We start with a 73-residue helical minibinder lying against its target, a Clp R domain-containing protein from an unclassified Symploca.

The target: MFELFTEEAVEVVILAREESRDLDYYVVSPELLLLGLIRQGKGCVAKVFASQGINLESARFEVKYISRSSKLYNQETPFTPNAKKALMLSLQEADKRGEKFITAKHILLALIRQKDKKVISVLKNLGIEPEKLLTQLLQTDHSSNS

The starting binder: MSEKELIIAAYALFLHAILNGKLSDKDIMEIYRIFKEAFKKNGIDPEEIRKAYKYFIKFFLKDDEDFFEEEDQ

Predicted structure:
């Protein structure tokens, strides 16, 4: 309850690391964070992905298509500078909303608003308009979860 | 430095270690659980952590950008 990141947000990081190792990239880039979000399959982020018809296997293919293997092998998969920036932006998203915890939703908002070229390319190749995804995600702020 | 401030600083270092590939998945989960209990026991407000985290991760992110700039090419 009092932690900075929700357990779901930490799980996203772990899953992104697993995806990176599975693709032999050995770094966590913004597009790998996107894969982690898709793979987690929980919460409002998962509902938005489902409404867009996002499929994990298709997303893996698109990430593999645009990504390049790291020459430096590190199974602990450090974050790239752009991925670290995405996490900084996710903290700013939570701050702007007066929300106490950084959630998977904040990570996804940050990825879209960062406009990282690889993240945008993956979304577009999946047939997803980044601005429509953003709008749907922001609508979860106003949705009654009663 | 208060106990709360020490715990928050240690958490920032923990997050920095994750970002720089210094910890296994198992260690991340174990240490995260320890920090959850420490925050709860010490009454540390998430907003206090968030403010300190913004300061520390901004500092650490600046250093890492210098090291990883070539990998984004």

The binder's second helix runs along the target's Val10 and Ile14, with binder Asp25 pairing with target Arg17 and Arg21. Its third helix covers the target's Leu4, Met88 and Leu91, and its first meets the target's loop at Phe79.

Every structure here is computed, and every change in binding is a model's judgment of the interface, not a measurement. Each variant builds on the incumbent, the best design so far. Edited residues are always the binder's, and the partners they touch are the target's.

## Variant 1: H16G, I57M

His16 has no steady partner, while Ile57 rests on Met88. The model suggests that these edits leave affinity higher than before, and this becomes the incumbent. Met57 reaches both Lys84 and Met88, and binder Lys22 gains a salt bridge to target Glu76. Methionine's reach may help, though we cannot separate it from Gly16.

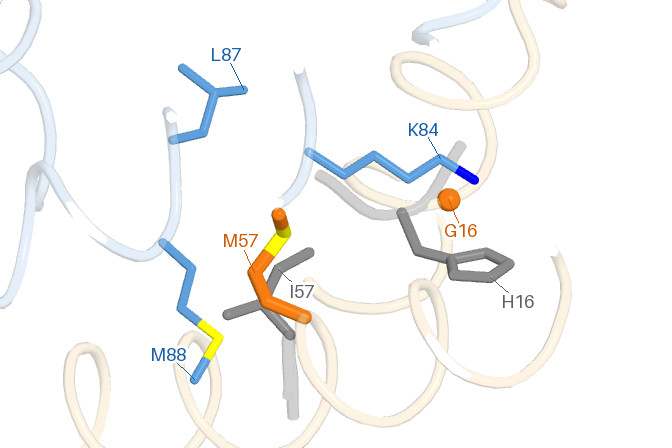
I57M and H16G with target Lys84, Leu87 and Met88, showing old side chains in gray, new in orange and target residues in blue. Here and below, any dashes link polar atoms that lie close in one sampled model; the discussion ignores those that don't recur across predictions.

## Variant 2: Y32D, D72E

Tyr32 lies against Glu3, Glu7 and Val10 and hydrogen-bonds to the backbone of Phe5 and Glu7; Asp72 has no steady partner. With these edits, the predicted hold on the target loosens. Asp32 touches only Phe2, and a short acid seems ill suited to this acidic neighborhood.

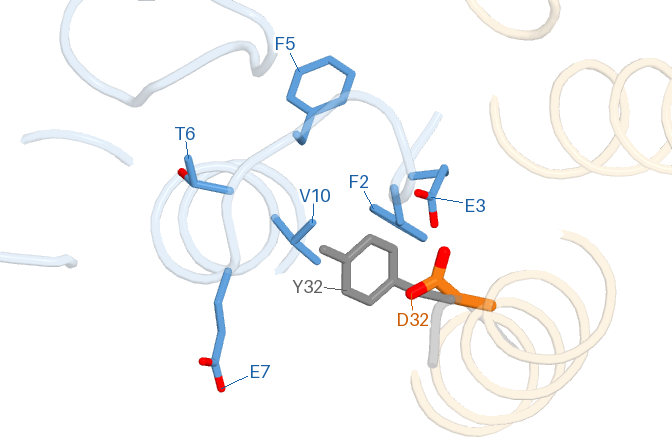
Y32D with target Phe2, Glu3, Phe5, Glu7 and Val10.

## Variant 3: I18E, L19K, N20Q, F39Y

Leu19 sits against Phe79 and Lys84, sharing a backbone hydrogen bond with Phe79. Ile18 and Asn20 graze that region, and Phe39 touches Phe2. Introducing these edits sharply lowers predicted affinity, and the model cannot place the binder reliably. Lys19 might repel Lys84, but any of the four could contribute.

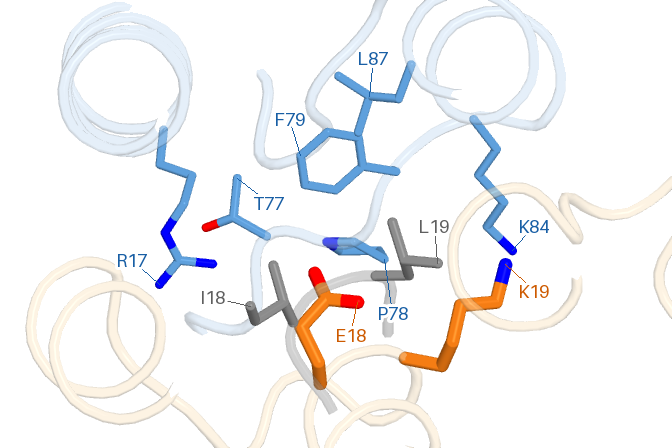
L19K and I18E, laid onto the earlier pose, with target Arg17, Phe79 and Lys84.

## Variant 4: G21D, Y53L

Gly21 skims Arg17 and the loop around Glu76. Tyr53 nestles among Leu4, Phe5, Leu91 and Ile102, hydrogen-bonding to Leu87's backbone. The model suggests that affinity ends up far lower, and finds no dependable arrangement. Leucine cannot supply that hydrogen bond, and aspartate may strain the binder's loop; either could matter.

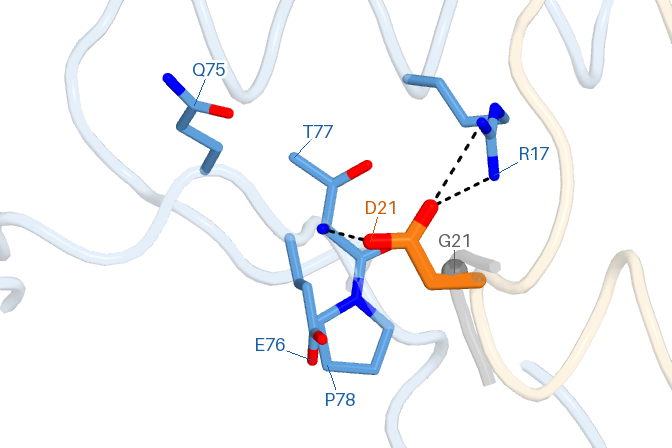
G21D with target Arg17, Glu76, Thr77 and Pro78.

## Variant 5: R33V, L61E, D64T, F68H

Arg33 and Asp64 form salt bridges with Glu7 and Lys84, respectively. Leu61 touches Lys84, Lys85 and Met88, and Phe68 has no steady partner. With these edits, the modelled hold loosens greatly. The binder shifts, both bridges vanish, and Glu61 keeps only Met88. These losses probably add up.

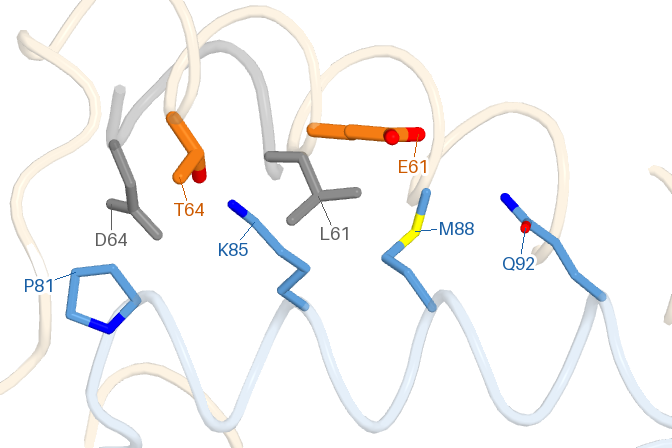
L61E and D64T, with the old binder laid onto the new pose, beside target Pro81, Lys85 and Met88.

## Variant 6: L19R, S24D, M29Q, K58R

Leu19 meets Phe79 and Lys84, Ser24 brushes Arg17, Met29 covers Glu7, Val10 and Ile14, and Lys58 touches Met88. Introducing these edits steeply lowers predicted affinity, leaving no trustworthy placement. Again a positive charge replaces Leu19, though losing methionine's nonpolar surface could also be responsible.

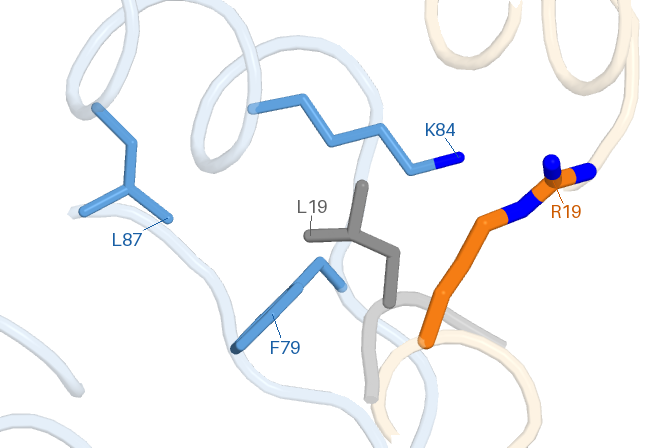
L19R with target Phe79, Lys84 and Leu87.

## Variant 7: I28A, K36D

Ile28 leans on Ile14 and Arg17, and Lys36 on Glu3. The model suggests that this pair leaves affinity much lower. Ala28 has no steady contact, and Asp36 puts a negative charge beside Glu3. Lost packing and repulsion are both plausible causes.

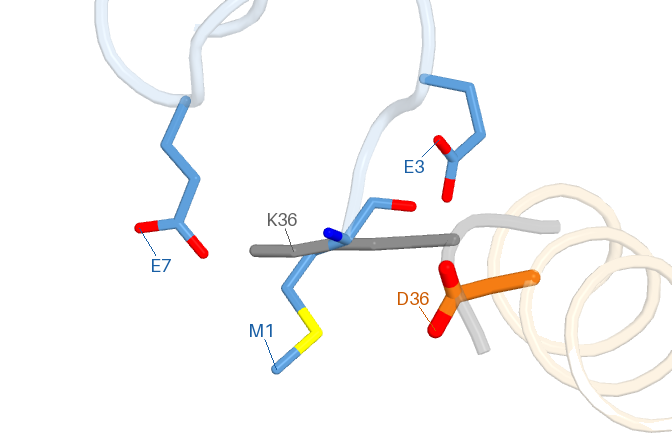
K36D with target Met1, Glu3 and Glu7.

## Variant 8: Y32K

We return to Tyr32, with its contact on Val10 and its bonds to the target's backbone. With Y32K alone, the predicted hold loosens. Lysine touches Phe2 and forms a salt bridge with Glu7, but complementary charge apparently cannot replace the ring's packing and hydrogen bonds.

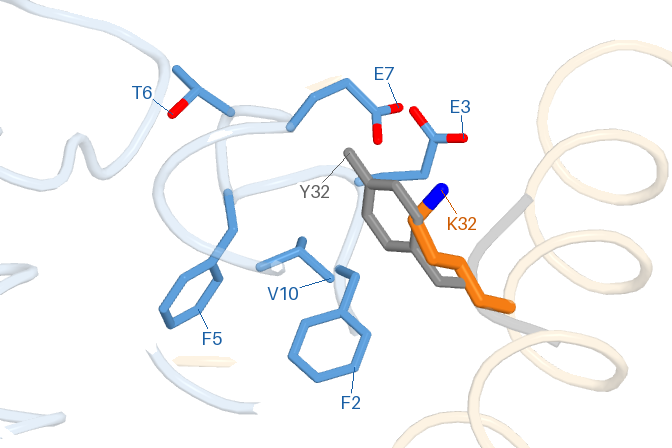
Y32K with target Phe2, Phe5, Glu7 and Val10.

## Variant 9: R50Q

Arg50 touches Leu91, pairs with Asp95 and hydrogen-bonds to the backbone of Glu99 and Lys100. Introducing R50Q lowers predicted affinity. Glutamine only brushes the last three, probably because it lacks arginine's length and charge.

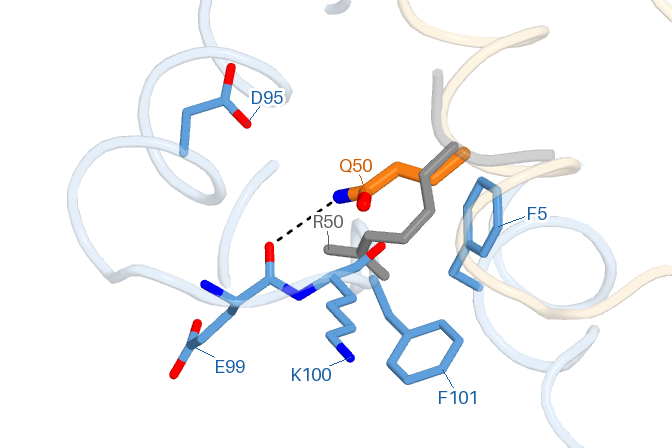
R50Q, with the old binder laid onto the new pose, beside target Asp95, Glu99 and Lys100.

## Variant 10: Y32D, F60Y

Tyr32 lies by Phe5 and Val10, while Phe60 just grazes Lys84. The model suggests that these edits leave affinity lower. Tyr60 gains nothing, and Asp32 again touches only Phe2. Two similar results point toward the edit they share, Y32D.

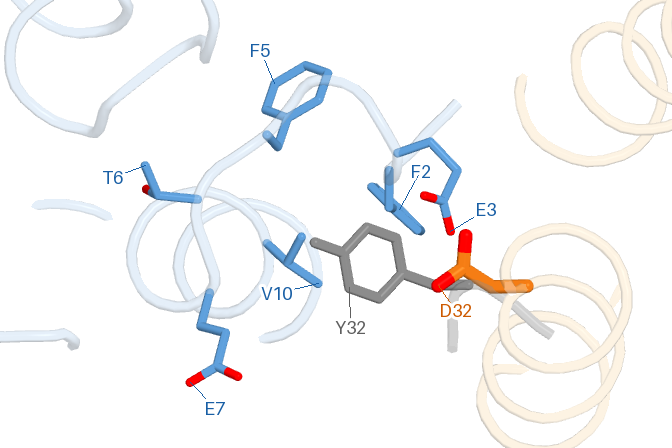
Y32D with target Phe2, Glu3, Phe5, Glu7 and Val10.

## Variant 11: M57Y, K58M

Met57 and Lys58 both rest on Met88, and Met57 also reaches Lys84. With these edits, the computed hold loosens drastically. Tyr57 keeps only Met88, and Met58 has no steady partner. A rigid ring may fit less well than methionine, though neither edit is isolated.

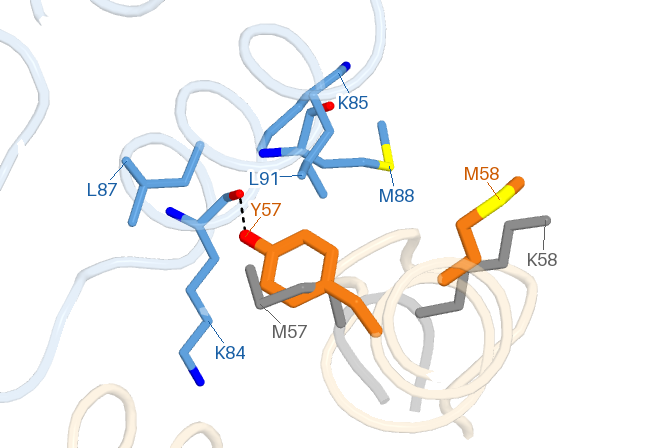
M57Y and K58M with target Lys84, Leu87 and Met88.

## Variant 12: Y32H, K36V, K58E, E71Y

Tyr32 bonds to the target's backbone, Lys36 touches Glu3, Lys58 touches Met88, and Glu71 has no steady partner. Introducing these edits raises predicted affinity, giving a new incumbent.

His32 preserves the Phe5 backbone bond and packs against Phe5 and Val10, so a smaller ring seems to serve. Val36 and Glu58 keep the old partners. Tyr71 reaches Tyr25, Val27 and Lys118, and binder Asp72 engages target Thr80 and Asn82. The credit belongs to the group.

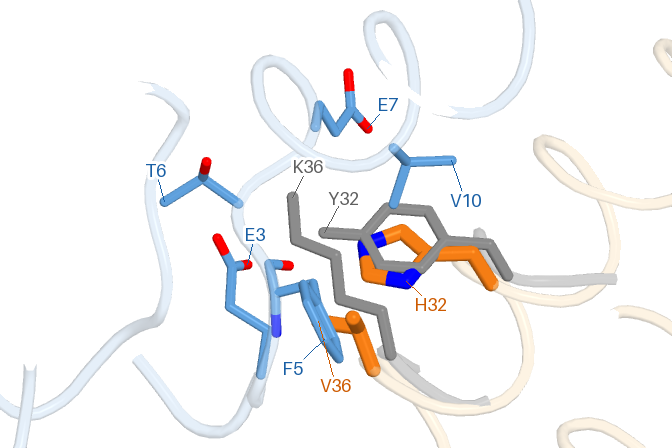
Y32H and K36V with target Glu3, Phe5, Glu7 and Val10.

## Variant 13: M29E

Met29 now spans Glu7, Val10, Glu11 and Ile14. The model suggests that M29E leaves affinity lower. Glu29 retains only Ile14, and binder His32 loses its bond to target Phe5. A nonpolar patch flanked by glutamates probably disfavors another acid.

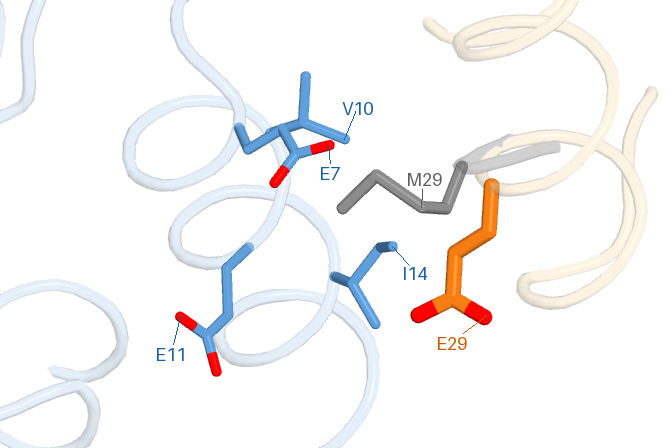
M29E with target Glu7, Val10, Glu11 and Ile14.

## Variant 14: F39W

Phe39 touches only Phe2. With F39W, the predicted hold tightens, and this becomes the incumbent. Tryptophan covers Phe2, Glu3 and Leu4. Since the edit stands alone, the gain is its own, likely because the larger ring buries more of the target's N-terminal loop.

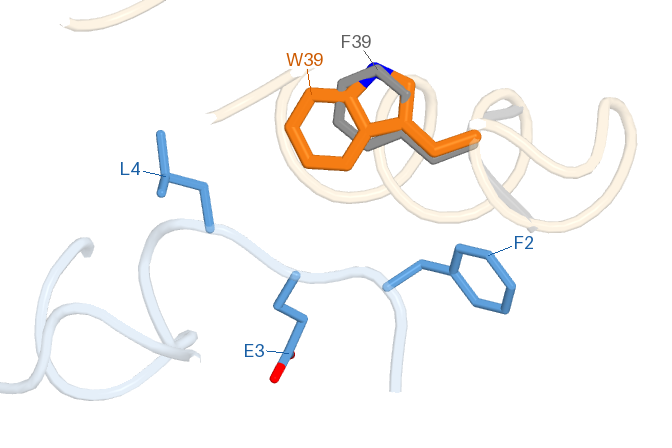
F39W with target Phe2, Glu3 and Leu4.

## Variant 15: D25N, R50K

Asp25 pairs with Arg17 and Arg21 but sits near Glu18; Arg50 holds Asp95 and the backbone of Glu99 and Lys100. Introducing these edits greatly lowers predicted affinity. Asn25 trades both salt bridges for a hydrogen bond to Glu18. Lys50 keeps Asp95 but loses the backbone bonds. Both losses could count.

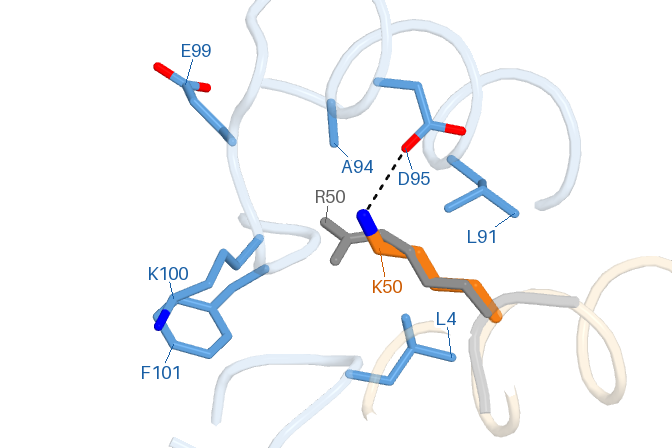
R50K with target Leu91, Asp95, Glu99 and Lys100.

## Variant 16: F14M, R50K

Phe14 has no steady partner, and Arg50 has the network we just saw. The model suggests that affinity falls far below the incumbent's. Lys50 again pairs with Asp95 and misses the backbone, so charge alone seems insufficient. Met14 makes no steady contact, but might disturb the binder's own packing.

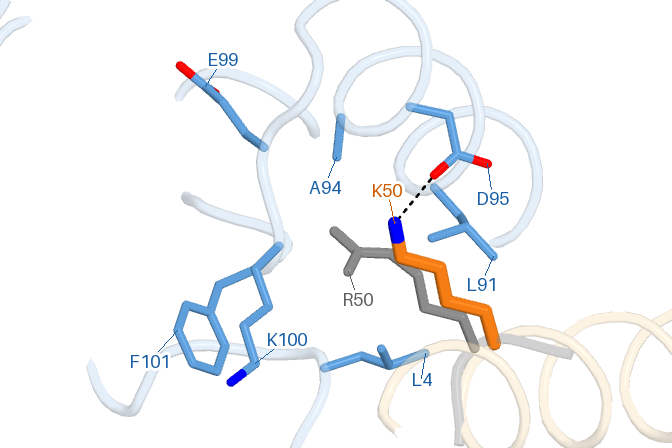
R50K with target Leu4, Asp95, Glu99 and Lys100.

## Variant 17: N20R, K54W

Asn20 skims Pro78, and Lys54 skims Leu91. With these edits, the predicted hold is about unchanged, so the incumbent stays. Arg20 remains peripheral, while Trp54 spreads over Met88, Leu91 and Gln92, added contact that brings no net gain.

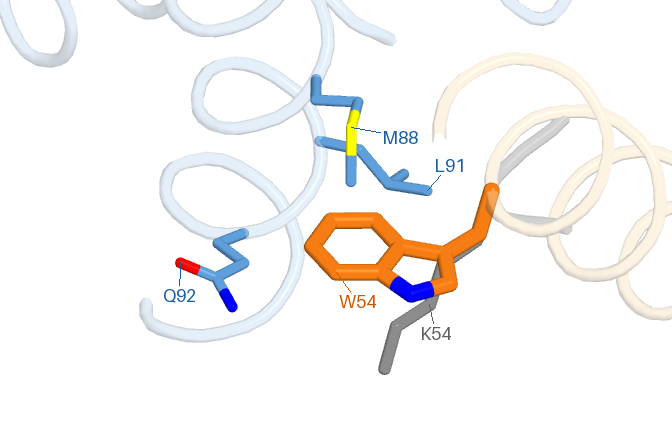
K54W with target Met88, Leu91 and Gln92.

## Variant 18: L19Y, I49R, M57R, Y71R

Leu19 meets Phe79 and Lys84, Ile49 touches Leu4, and Met57 touches Lys84 and Met88. Tyr71 no longer has a steady partner. Introducing these edits sharply lowers predicted affinity. The binder shifts, and although Tyr19 adds Leu87, Arg49 sits near Lys100 and Arg57 loses Lys84. Positive charges beside target lysines may be the trouble.

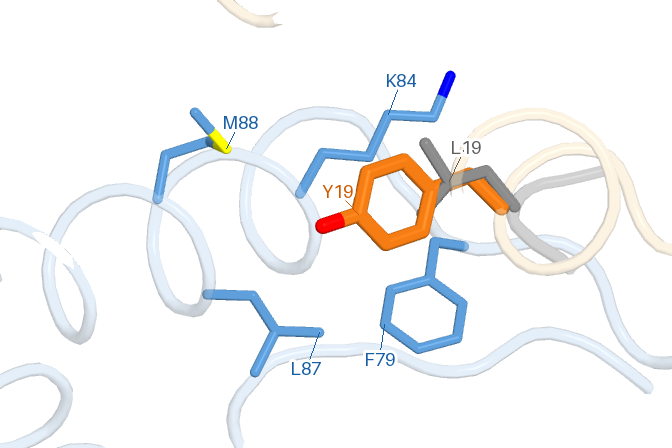
L19Y with target Phe79, Lys84 and Leu87.

## Variant 19: K54W

Lys54, which only grazes Leu91, now changes alone. The model suggests that K54W leaves affinity lower. Trp54 again covers Met88, Leu91 and Gln92, but binder Lys22 loses its bridge to target Glu76. Arg20 may have offset a cost earlier, though its contacts don't show how.

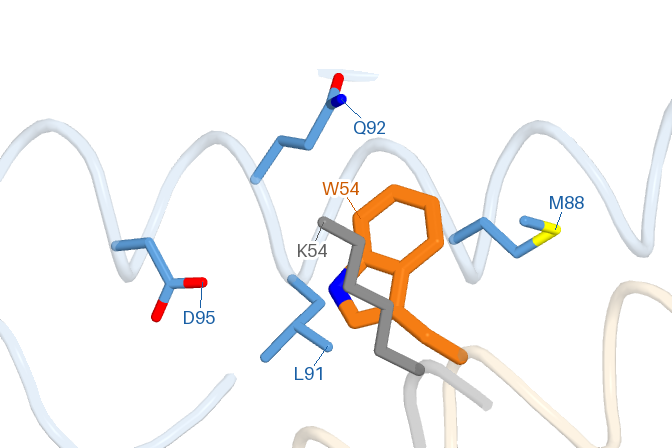
K54W with target Met88, Leu91, Gln92 and Asp95.

## What the target wants

The best design is variant 14, carrying H16G, Y32H, K36V, F39W, I57M, K58E and E71Y. It is predicted to bind far better than the start, with a confidently modelled interface.

Its sequence: MSEKELIIAAYALFLGAILNGKLSDKDIMEIHRIFVEAWKKNGIDPEEIRKAYKYFMEFFLKDDEDFFEEYDQ

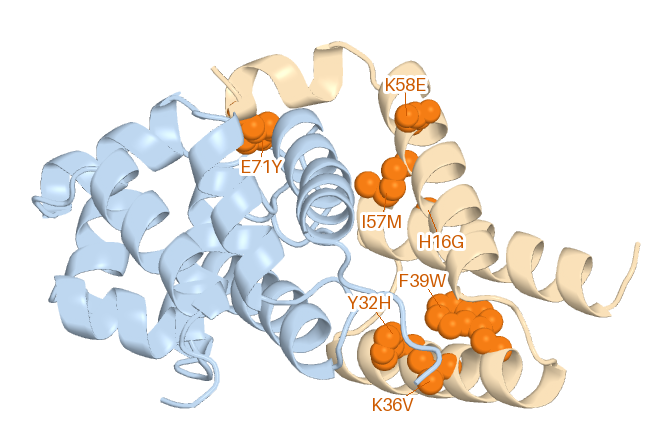
The final complex, with the target pale blue, the binder pale orange and side chains changed from the start as orange spheres.

Along the binder's second helix, the predictions favor tryptophan at 39 over the target's N-terminal loop, a hydrogen-bonding ring at 32 beside target Phe5, and methionine at 29 over target Val10 and Ile14. On the third helix, they favor arginine at 50, reaching both target Asp95 and the nearby backbone.

With less certainty, because these changed only alongside other edits, they favor keeping the binder's nonpolar Leu19, Ile28, Met57 and Leu61, aromatic Tyr53, and acidic Asp25 and Asp64 opposite the target's positive charges.

The predictions disfavor acids at binder positions 29, 32 and probably 36, lysine at 32, and glutamine or probably lysine at 50. Positive charges at 19, 49 and 57 are suspect too. And as tryptophan at 54 shows, touching more of this target does not always improve predicted binding.